Mutations in a minibinder against a YbjN domain-containing protein

The binder covers a surface where strands of the target, the YbjN domain-containing protein from Schlesneria paludicola, meet a helix. Nonpolar side chains fill the middle, with acidic and other polar residues around the edge. The 63-residue binder lays its first helix along this surface and its second beside the strands.

Target sequence: MSTFAARGVRFSYPDDWTLTQQQRDGVFSVHLQSPGTSFWLLTLLPDCPAVEDVLEAAISAYREEYREVDVYRQETPLAGLPTAACTLDFVCLDLVNSAVLKSVALPAFTAFVVFQGEGHEFETLQPQFTALMESLEYTLFDDELAEGVFRDDDGSVPDDAGDDASADDHQSRGDDA

Starting binder sequence: MSIYIENFKVILRVILYFQRRLFRALRGAKNPEEAKEYIKSYKKELEIRLKYGFKLIRRRRRR

Backbone model:
């Protein structure tokens, strides 16, 4: 098991999965690729959009990549933070793929998670996906930020606070209001 | 709609696009080792595209 901790997020993931992190104009994402075709993605949106708007944007992205996407909304818990969730089914290269999408509103950002897999792999990986989701902690999520304020053990500066994304900060945000 | 949602959609669409390419490549792999090589190769390309957006690997060295 490997551990990721940065940007107010912490989780554990399998050692043979590949982690890629990125930031685009304030939107932070972490992508985990299985040894097969499955993946897990976490994205943090700092302007705290409504969870439904994030979910709809994600569904829209899927429908741009696949012609037929079946959407199954899940019941939203009454207690706790605002959430939105759905499951998508679609066909890729003659195999059924399933994606589970979840969006949750947190004090500092709206978090979005998706995990996806095909056929038997998706079912086989459910324990890993469940463990990932259960290990996911948002240090900005609790009013107890001070409780874990230095949980990074005094030296776990995010892999590099100097990721001054100077190269990518001006292209996609030319869209003005 | 905020630019953050727009950037989120870009990230997700890039991942989905490359996921389809990876899936096609893995179906053509002859053995598990070749499949691992495909994953590493696609990961490198994906990292670049995710980090630099659709302006991709284009550095701002000329200013």
């Amino acid at each position: 098991m490997s551990t990721f901790a940065a940007r107010g997020v912490r989780f554990s993931y399998p050692d043979d999965w590949t982690l890629t992190q990125q930031q685009r104009d304030g939107v932070f994402s972490v992508h985990l690729q299985s040894p097969g075709t499955s993946f897990w993605l976490l994205t943090l949106l700092p302007d705290c959009p409504a969870v439904e708007d994030v979910l709809e944007a994600a569904i829209s992205a899927y429908r741009e990549e696949y012609r037929e996407v079946d959407v199954y909304r899940q019941e939203t818990p009454l207690a706790g933070l605002p959430t939105a969730a759905c499951t998508l089914d679609f066909v890729c290269l003659d195999l059924v793929n399933s994606a589970v999408l979840k969006s949750v509103a947190l004090p500092a950002f709206t978090a979005f998670v998706v995990f996806q897999g095909e056929g038997h792999e998706f079912e086989t990986l459910q324990p890993q996906f469940t463990a990932l989701m259960e290990s996911l902690e948002y240090t900005l999520f609790d009013d107890e930020l001070a409780e874990g304020v230095f949980r990074d053990d005094d030296g776990s500066v995010p892999d590099d606070a100097g990721d001054d994304a100077s190269a990518d900060d001006h292209q996609s945000r030319g869209d003005d209001a | 709609m905020s630019i953050y949602i727009e950037n989120f959609k870009v990230i997700l669409r890039v991942i989905l696009y490359f996921q389809r390419r990876l899936f096609r490549a893995l179906r053509g792999a002859k053995n598990p080792e070749e499949a691992k090589e495909y994953i590493k190769s696609y990961k490198k390309e994906l990292e670049i595209r995710l980090k630099y957006g659709f302006k991709l690997i284009r550095r701002r060295r000329r200013r």

Nothing here is measured: the structures are predictions, and every binding outcome is inferred from them. Mutated residues belong to the binder, and their contact partners to the target.

Step 1. Tyrosine goes in place of Asn7 in the first helix, and proline in place of Phe54 in the second. Asn7 rests against target Arg24 and Val27, while Phe54 only grazes Arg24. The pair is predicted to strengthen binding and is carried forward. Tyr7 lies against Asp25 and Val27, and Pro54 against Arg24. Better coverage of this edge may explain the gain, but neither mutation can be credited alone.

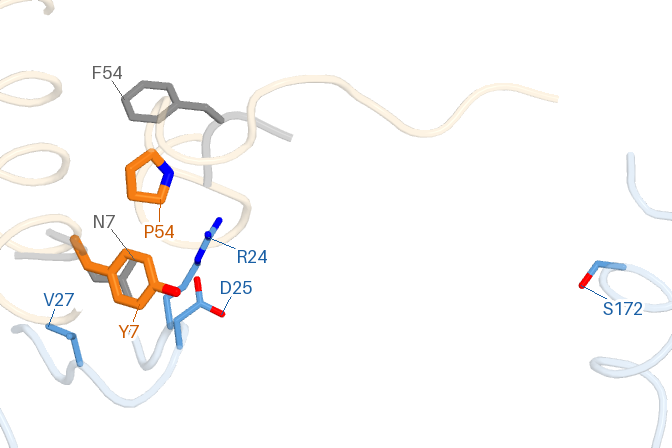
Tyrosine in place of Asn7 and proline in place of Phe54, with old side chains gray, new ones orange, and target residues including Arg24, Asp25 and Val27 blue. Dashes in these pictures mark polar contacts in a single prediction; the text counts only contacts that most of the models share.

Step 2. Lysine goes in place of Arg20 in the first helix, and arginine in place of Lys43 in the second. Arg20 forms a salt bridge with target Glu65, hydrogen-bonds to its backbone, and touches Tyr66 and Cys92. Lys43 hydrogen-bonds to Thr18 and touches Gln33. Predicted binding is about the same, and neither mutation is kept. Lys20, also positive, reproduces the arginine's contacts, while Arg43 retains only Gln33.

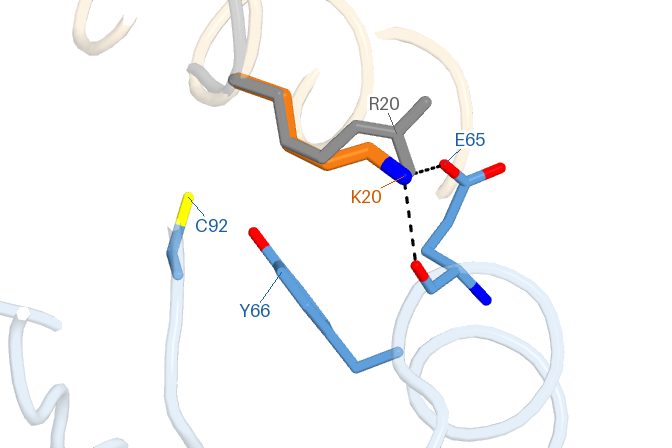
Lysine in place of Arg20, with target Glu65, Tyr66 and Cys92.

Step 3. Tyrosine goes in place of Leu26, which brushes target Thr37 from late in the first helix. The design is predicted to bind more weakly and is set aside. The ring reaches Gly36 and Thr37, and contacts shift elsewhere. It may be too bulky to sit comfortably against this loop.

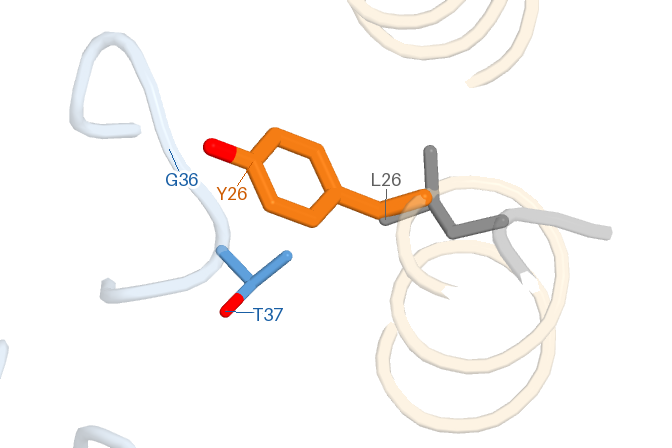
Tyrosine in place of Leu26, with target Gly36 and Thr37.

Step 4. Methionine goes in place of Phe8, a first-helix residue lodged among target Thr43, Leu45, Val54, Ala57, Ala58 and Phe112. This version is predicted to bind more tightly and becomes the best design so far. Met8 keeps all those partners except Leu45, which binder Tyr4 and Ile5 now reach. A flexible nonpolar chain may let the helix settle better into this greasy patch.

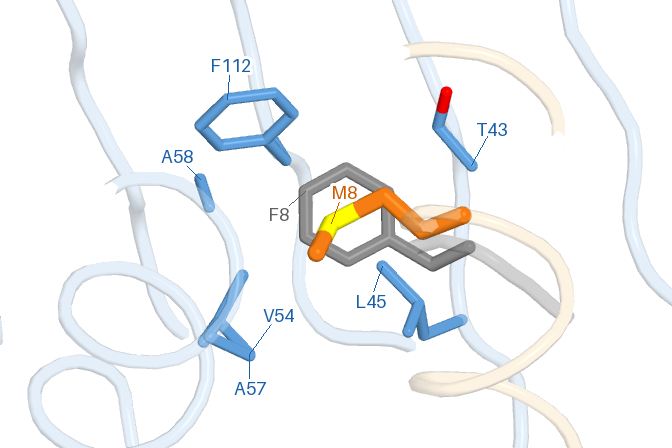
Methionine in place of Phe8, with target Thr43, Leu45, Val54, Ala57, Ala58 and Phe112.

Step 5. Lysine in place of Arg20 is paired with leucine in place of Lys43. The old residues hydrogen-bond to target Glu65 and Thr18, respectively. Binding is predicted to change little, so the pair is dropped. Lys20 preserves the salt bridge, and Leu43 touches Thr18 and Gln33 without a hydrogen bond, suggesting that bond is dispensable. Binder Tyr42 also loses hold of Gln33.

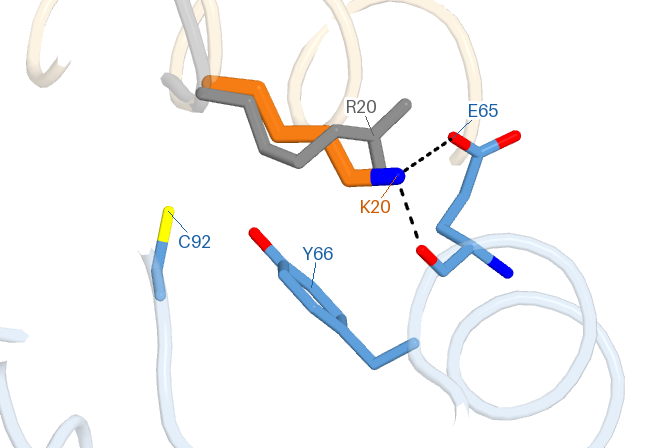
Lysine in place of Arg20, beside target Glu65, Tyr66 and Cys92.

Step 6. The second helix takes arginine in place of Lys43, which contacts target Thr18 and Gln33, and valine in place of Ile57, which has no lasting partner. The design is predicted to bind about as well and is not kept. Arg43 still bonds to Thr18 and touches Gln33, and Val57 stays clear of the target, as might be expected of conservative swaps.

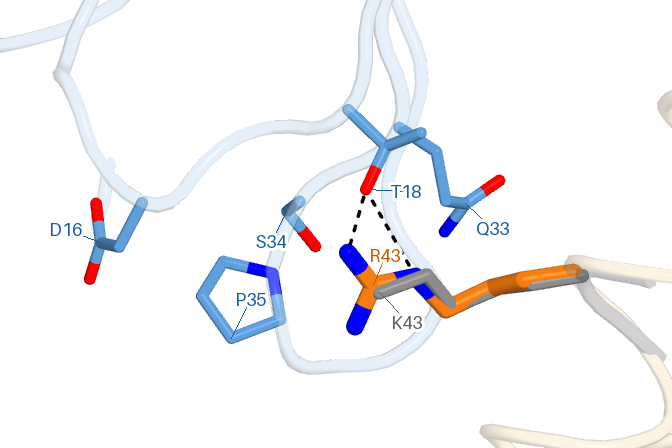
Arginine in place of Lys43, with target residues including Thr18 and Gln33.

Step 7. Glutamate goes in place of Gln19, which reaches from the first helix to hydrogen-bond with the backbone of target Thr37 and lean on Phe39. The mutation is predicted to weaken binding and is discarded. Glu19 keeps Phe39 but loses the bond, probably because a carboxylate cannot donate a hydrogen bond as an amide can.

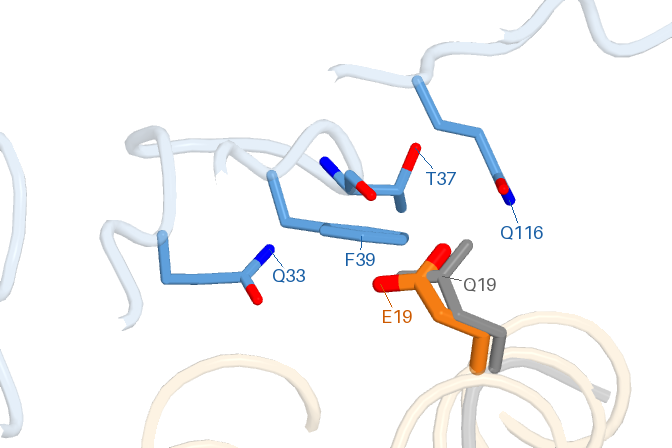
Glutamate in place of Gln19, with target Gln33, Thr37, Phe39 and Gln116.

Step 8. Tyrosine goes in place of Leu50, a second-helix residue resting on target His31. The design is predicted to bind far worse, and leucine stays. Tyr50 touches Thr20, Gln22 and His31 and makes a backbone hydrogen bond with Gln22, but the binder shifts and its Met8 leaves Ala57. The larger ring seems to fit only by displacing the binder.

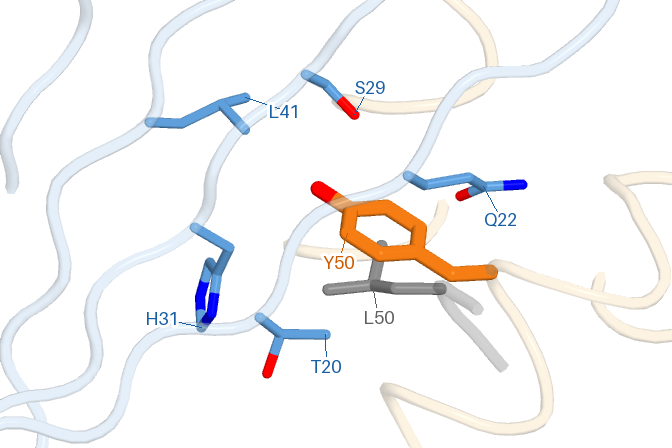
Tyrosine in place of Leu50, with target residues including Thr20, Gln22 and His31.

Step 9. Histidine goes in place of Tyr42, a second-helix residue that lies against target Gln33 and hydrogen-bonds to it. This is predicted to weaken binding greatly, so tyrosine remains. His42 finds no stable partner, and binder Ile39 loses Gly36. The shorter ring may leave this helix poorly supported. Losing Gln33 cannot be the whole explanation, since step 5 tolerates that.

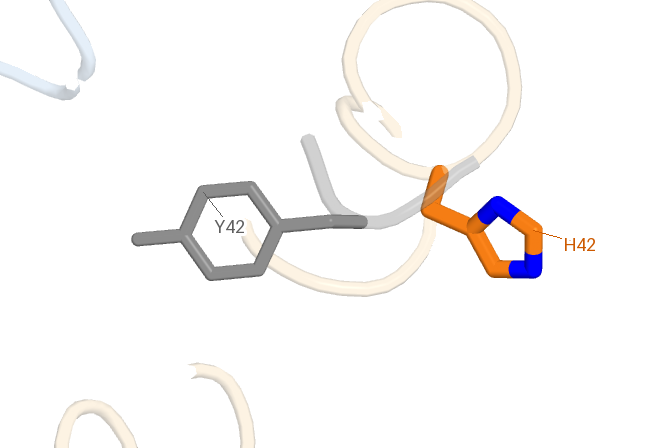
Histidine in place of Tyr42, with the old binder laid onto the new pose and no target residues drawn.

Step 10. The first helix takes alanine in place of Tyr4 and arginine in place of Val10. Tyr4 covers target Val27, Leu45, Pro46 and Asp47, while Val10 has no regular contact. Predicted binding holds level, and neither mutation is adopted. Ala4 touches only Leu45, and Arg10 gains no partner. The ring apparently contributes less than its footprint suggests.

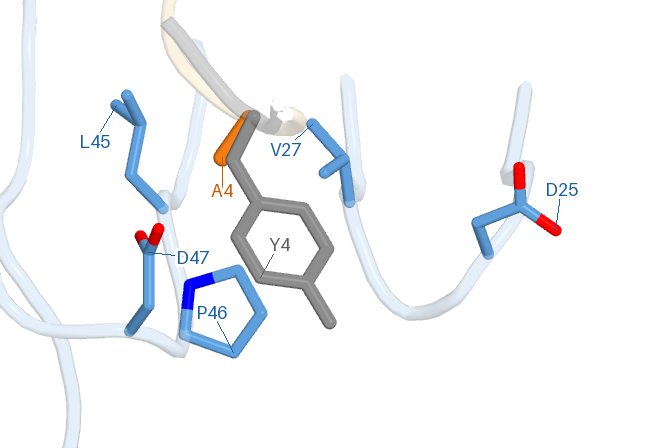
Alanine in place of Tyr4, with target Asp25, Val27, Leu45, Pro46 and Asp47.

Step 11. Lysine in place of Arg20, the partner of target Glu65, Tyr66 and Cys92, now comes alone. The design is predicted to bind much as before, and arginine stays. Lys20 loses Cys92 but keeps Tyr66 and the bonds to Glu65, so either long, positive side chain appears to serve.

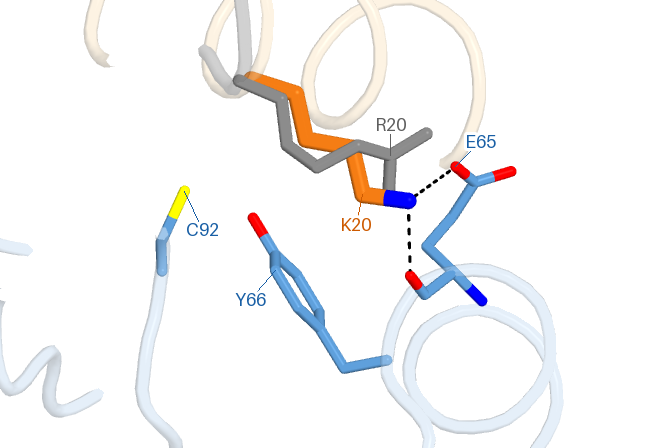
Lysine in place of Arg20, near target Glu65, Tyr66 and Cys92.

Step 12. Leucine goes in place of Arg13, a first-helix residue touching target Ala61 and forming salt bridges with Glu64 and Glu65. No clear change in binding is predicted, and the mutation is left behind. Leu13 rests on Ala61 and Glu65. The lost salt bridges may be worth little because water competes for these charges.

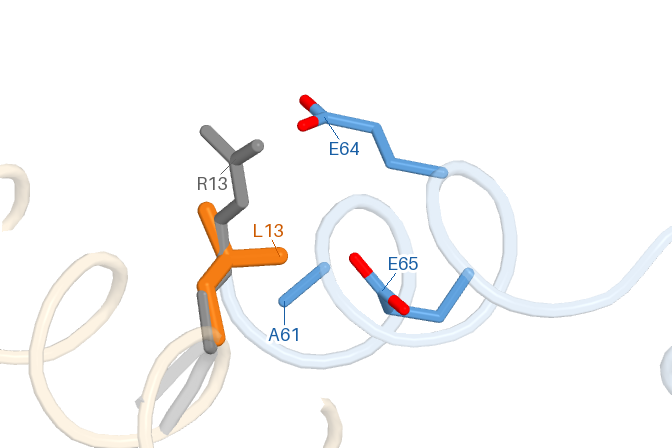
Leucine in place of Arg13, with target Ala61, Glu64 and Glu65.

Step 13. Midway along the first helix, proline goes in place of Leu16 and asparagine in place of Tyr17. Leu16 sits against target Tyr62, Glu65 and Tyr66, whereas Tyr17 has no consistent partner. The design is predicted to bind far more weakly and is rejected. Pro16 retains only Tyr66, and Asn17 just skims Glu65. Proline could both remove packing and disturb the helix, though its effect is not isolated.

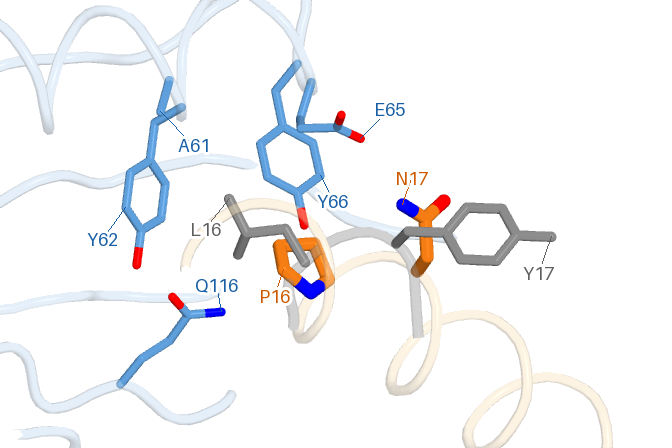
Proline in place of Leu16 and asparagine in place of Tyr17, with target residues including Tyr62, Glu65 and Tyr66.

Step 14. Serine goes in place of Glu47, which leans on target Thr20 from the second helix. Binding is predicted to stay about level, and glutamate remains. Ser47 hydrogen-bonds to Thr20, perhaps trading one modest interaction for another.

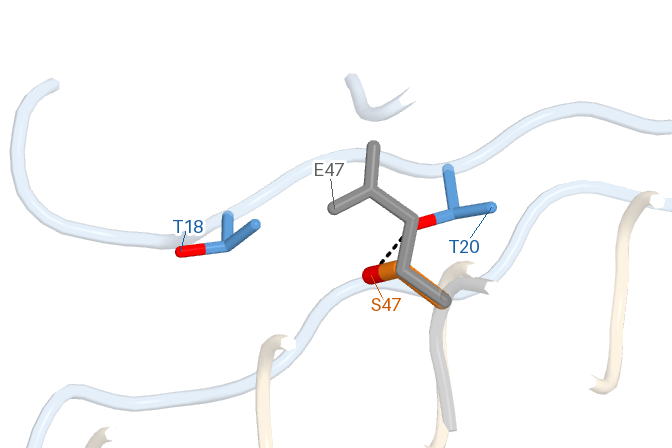
Serine in place of Glu47, with target Thr18 and Thr20 and the old binder laid onto the new pose.

Step 15. Serine goes in place of Tyr4, whose ring spans target Val27 and Leu45 through Asp47. The design is predicted to bind similarly and is not carried forward. Ser4 touches Leu45 and hydrogen-bonds to Asp47. Together with step 10, this suggests that the position needs no aromatic ring.

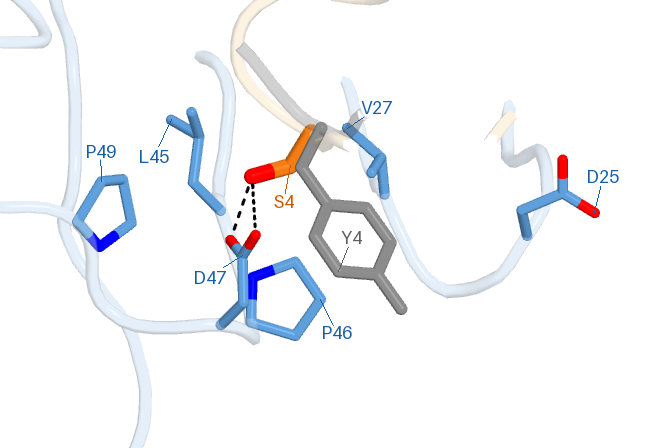
Serine in place of Tyr4, with target residues including Val27, Leu45 and Asp47.

Step 16. Glutamate goes in place of Leu22 in the first helix, and arginine in place of Ile39 in the second. The old residues touch target Thr37 and Gly36, respectively. The pair is predicted to weaken binding and is dropped. Both contacts persist, and Arg39 bonds to the backbone of Pro35, while binder Lys43 switches its hydrogen bonding to the nearby backbone and Tyr42 loses Gln33. This loop may prefer nonpolar neighbours, but the mutations' effects cannot be separated.

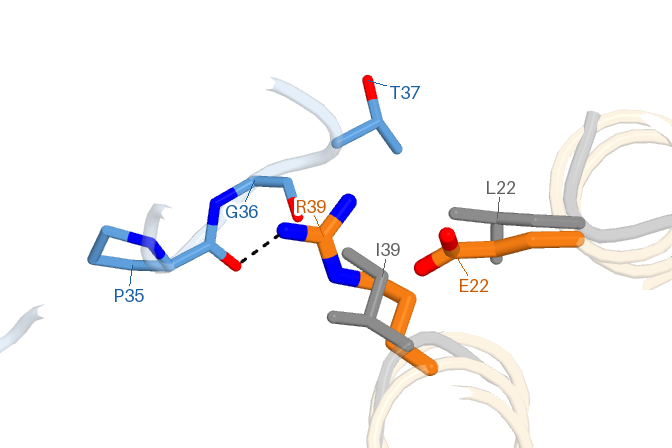
Arginine in place of Ile39 and glutamate in place of Leu22, with target Pro35, Gly36 and Thr37.

The best design overall comes from step 4, with tyrosine in place of Asn7, methionine in place of Phe8 and proline in place of Phe54. It is predicted to bind far better than the starting design, and its interface is modelled with confidence.

Final binder sequence: MSIYIEYMKVILRVILYFQRRLFRALRGAKNPEEAKEYIKSYKKELEIRLKYGPKLIRRRRRR

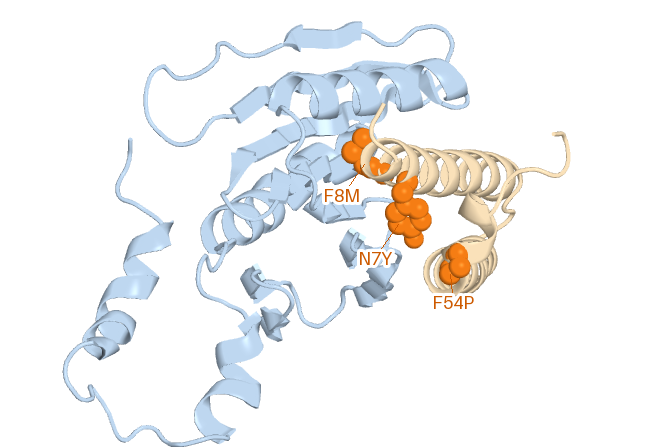
The final complex, with the target pale blue, the binder pale orange and the mutated side chains as orange spheres.

The predictions favor a first helix that presents nonpolar side chains at binder positions 5, 8, 11, 12, 15, 16 and 23, with methionine preferred to phenylalanine at 8. They favor a neutral hydrogen-bond donor at 19 and accept arginine or lysine at 20, facing target Glu65. Binder Tyr7 and Pro54 are favored as a pair, and the second helix does best with tyrosine at 42 and leucine at 50. Positions 4, 13, 43 and 47 tolerate the alternatives tried. The predictions disfavor tyrosine at 26 or 50, histidine at 42, glutamate at 19, proline at 16 together with asparagine at 17, and glutamate at 22 together with arginine at 39.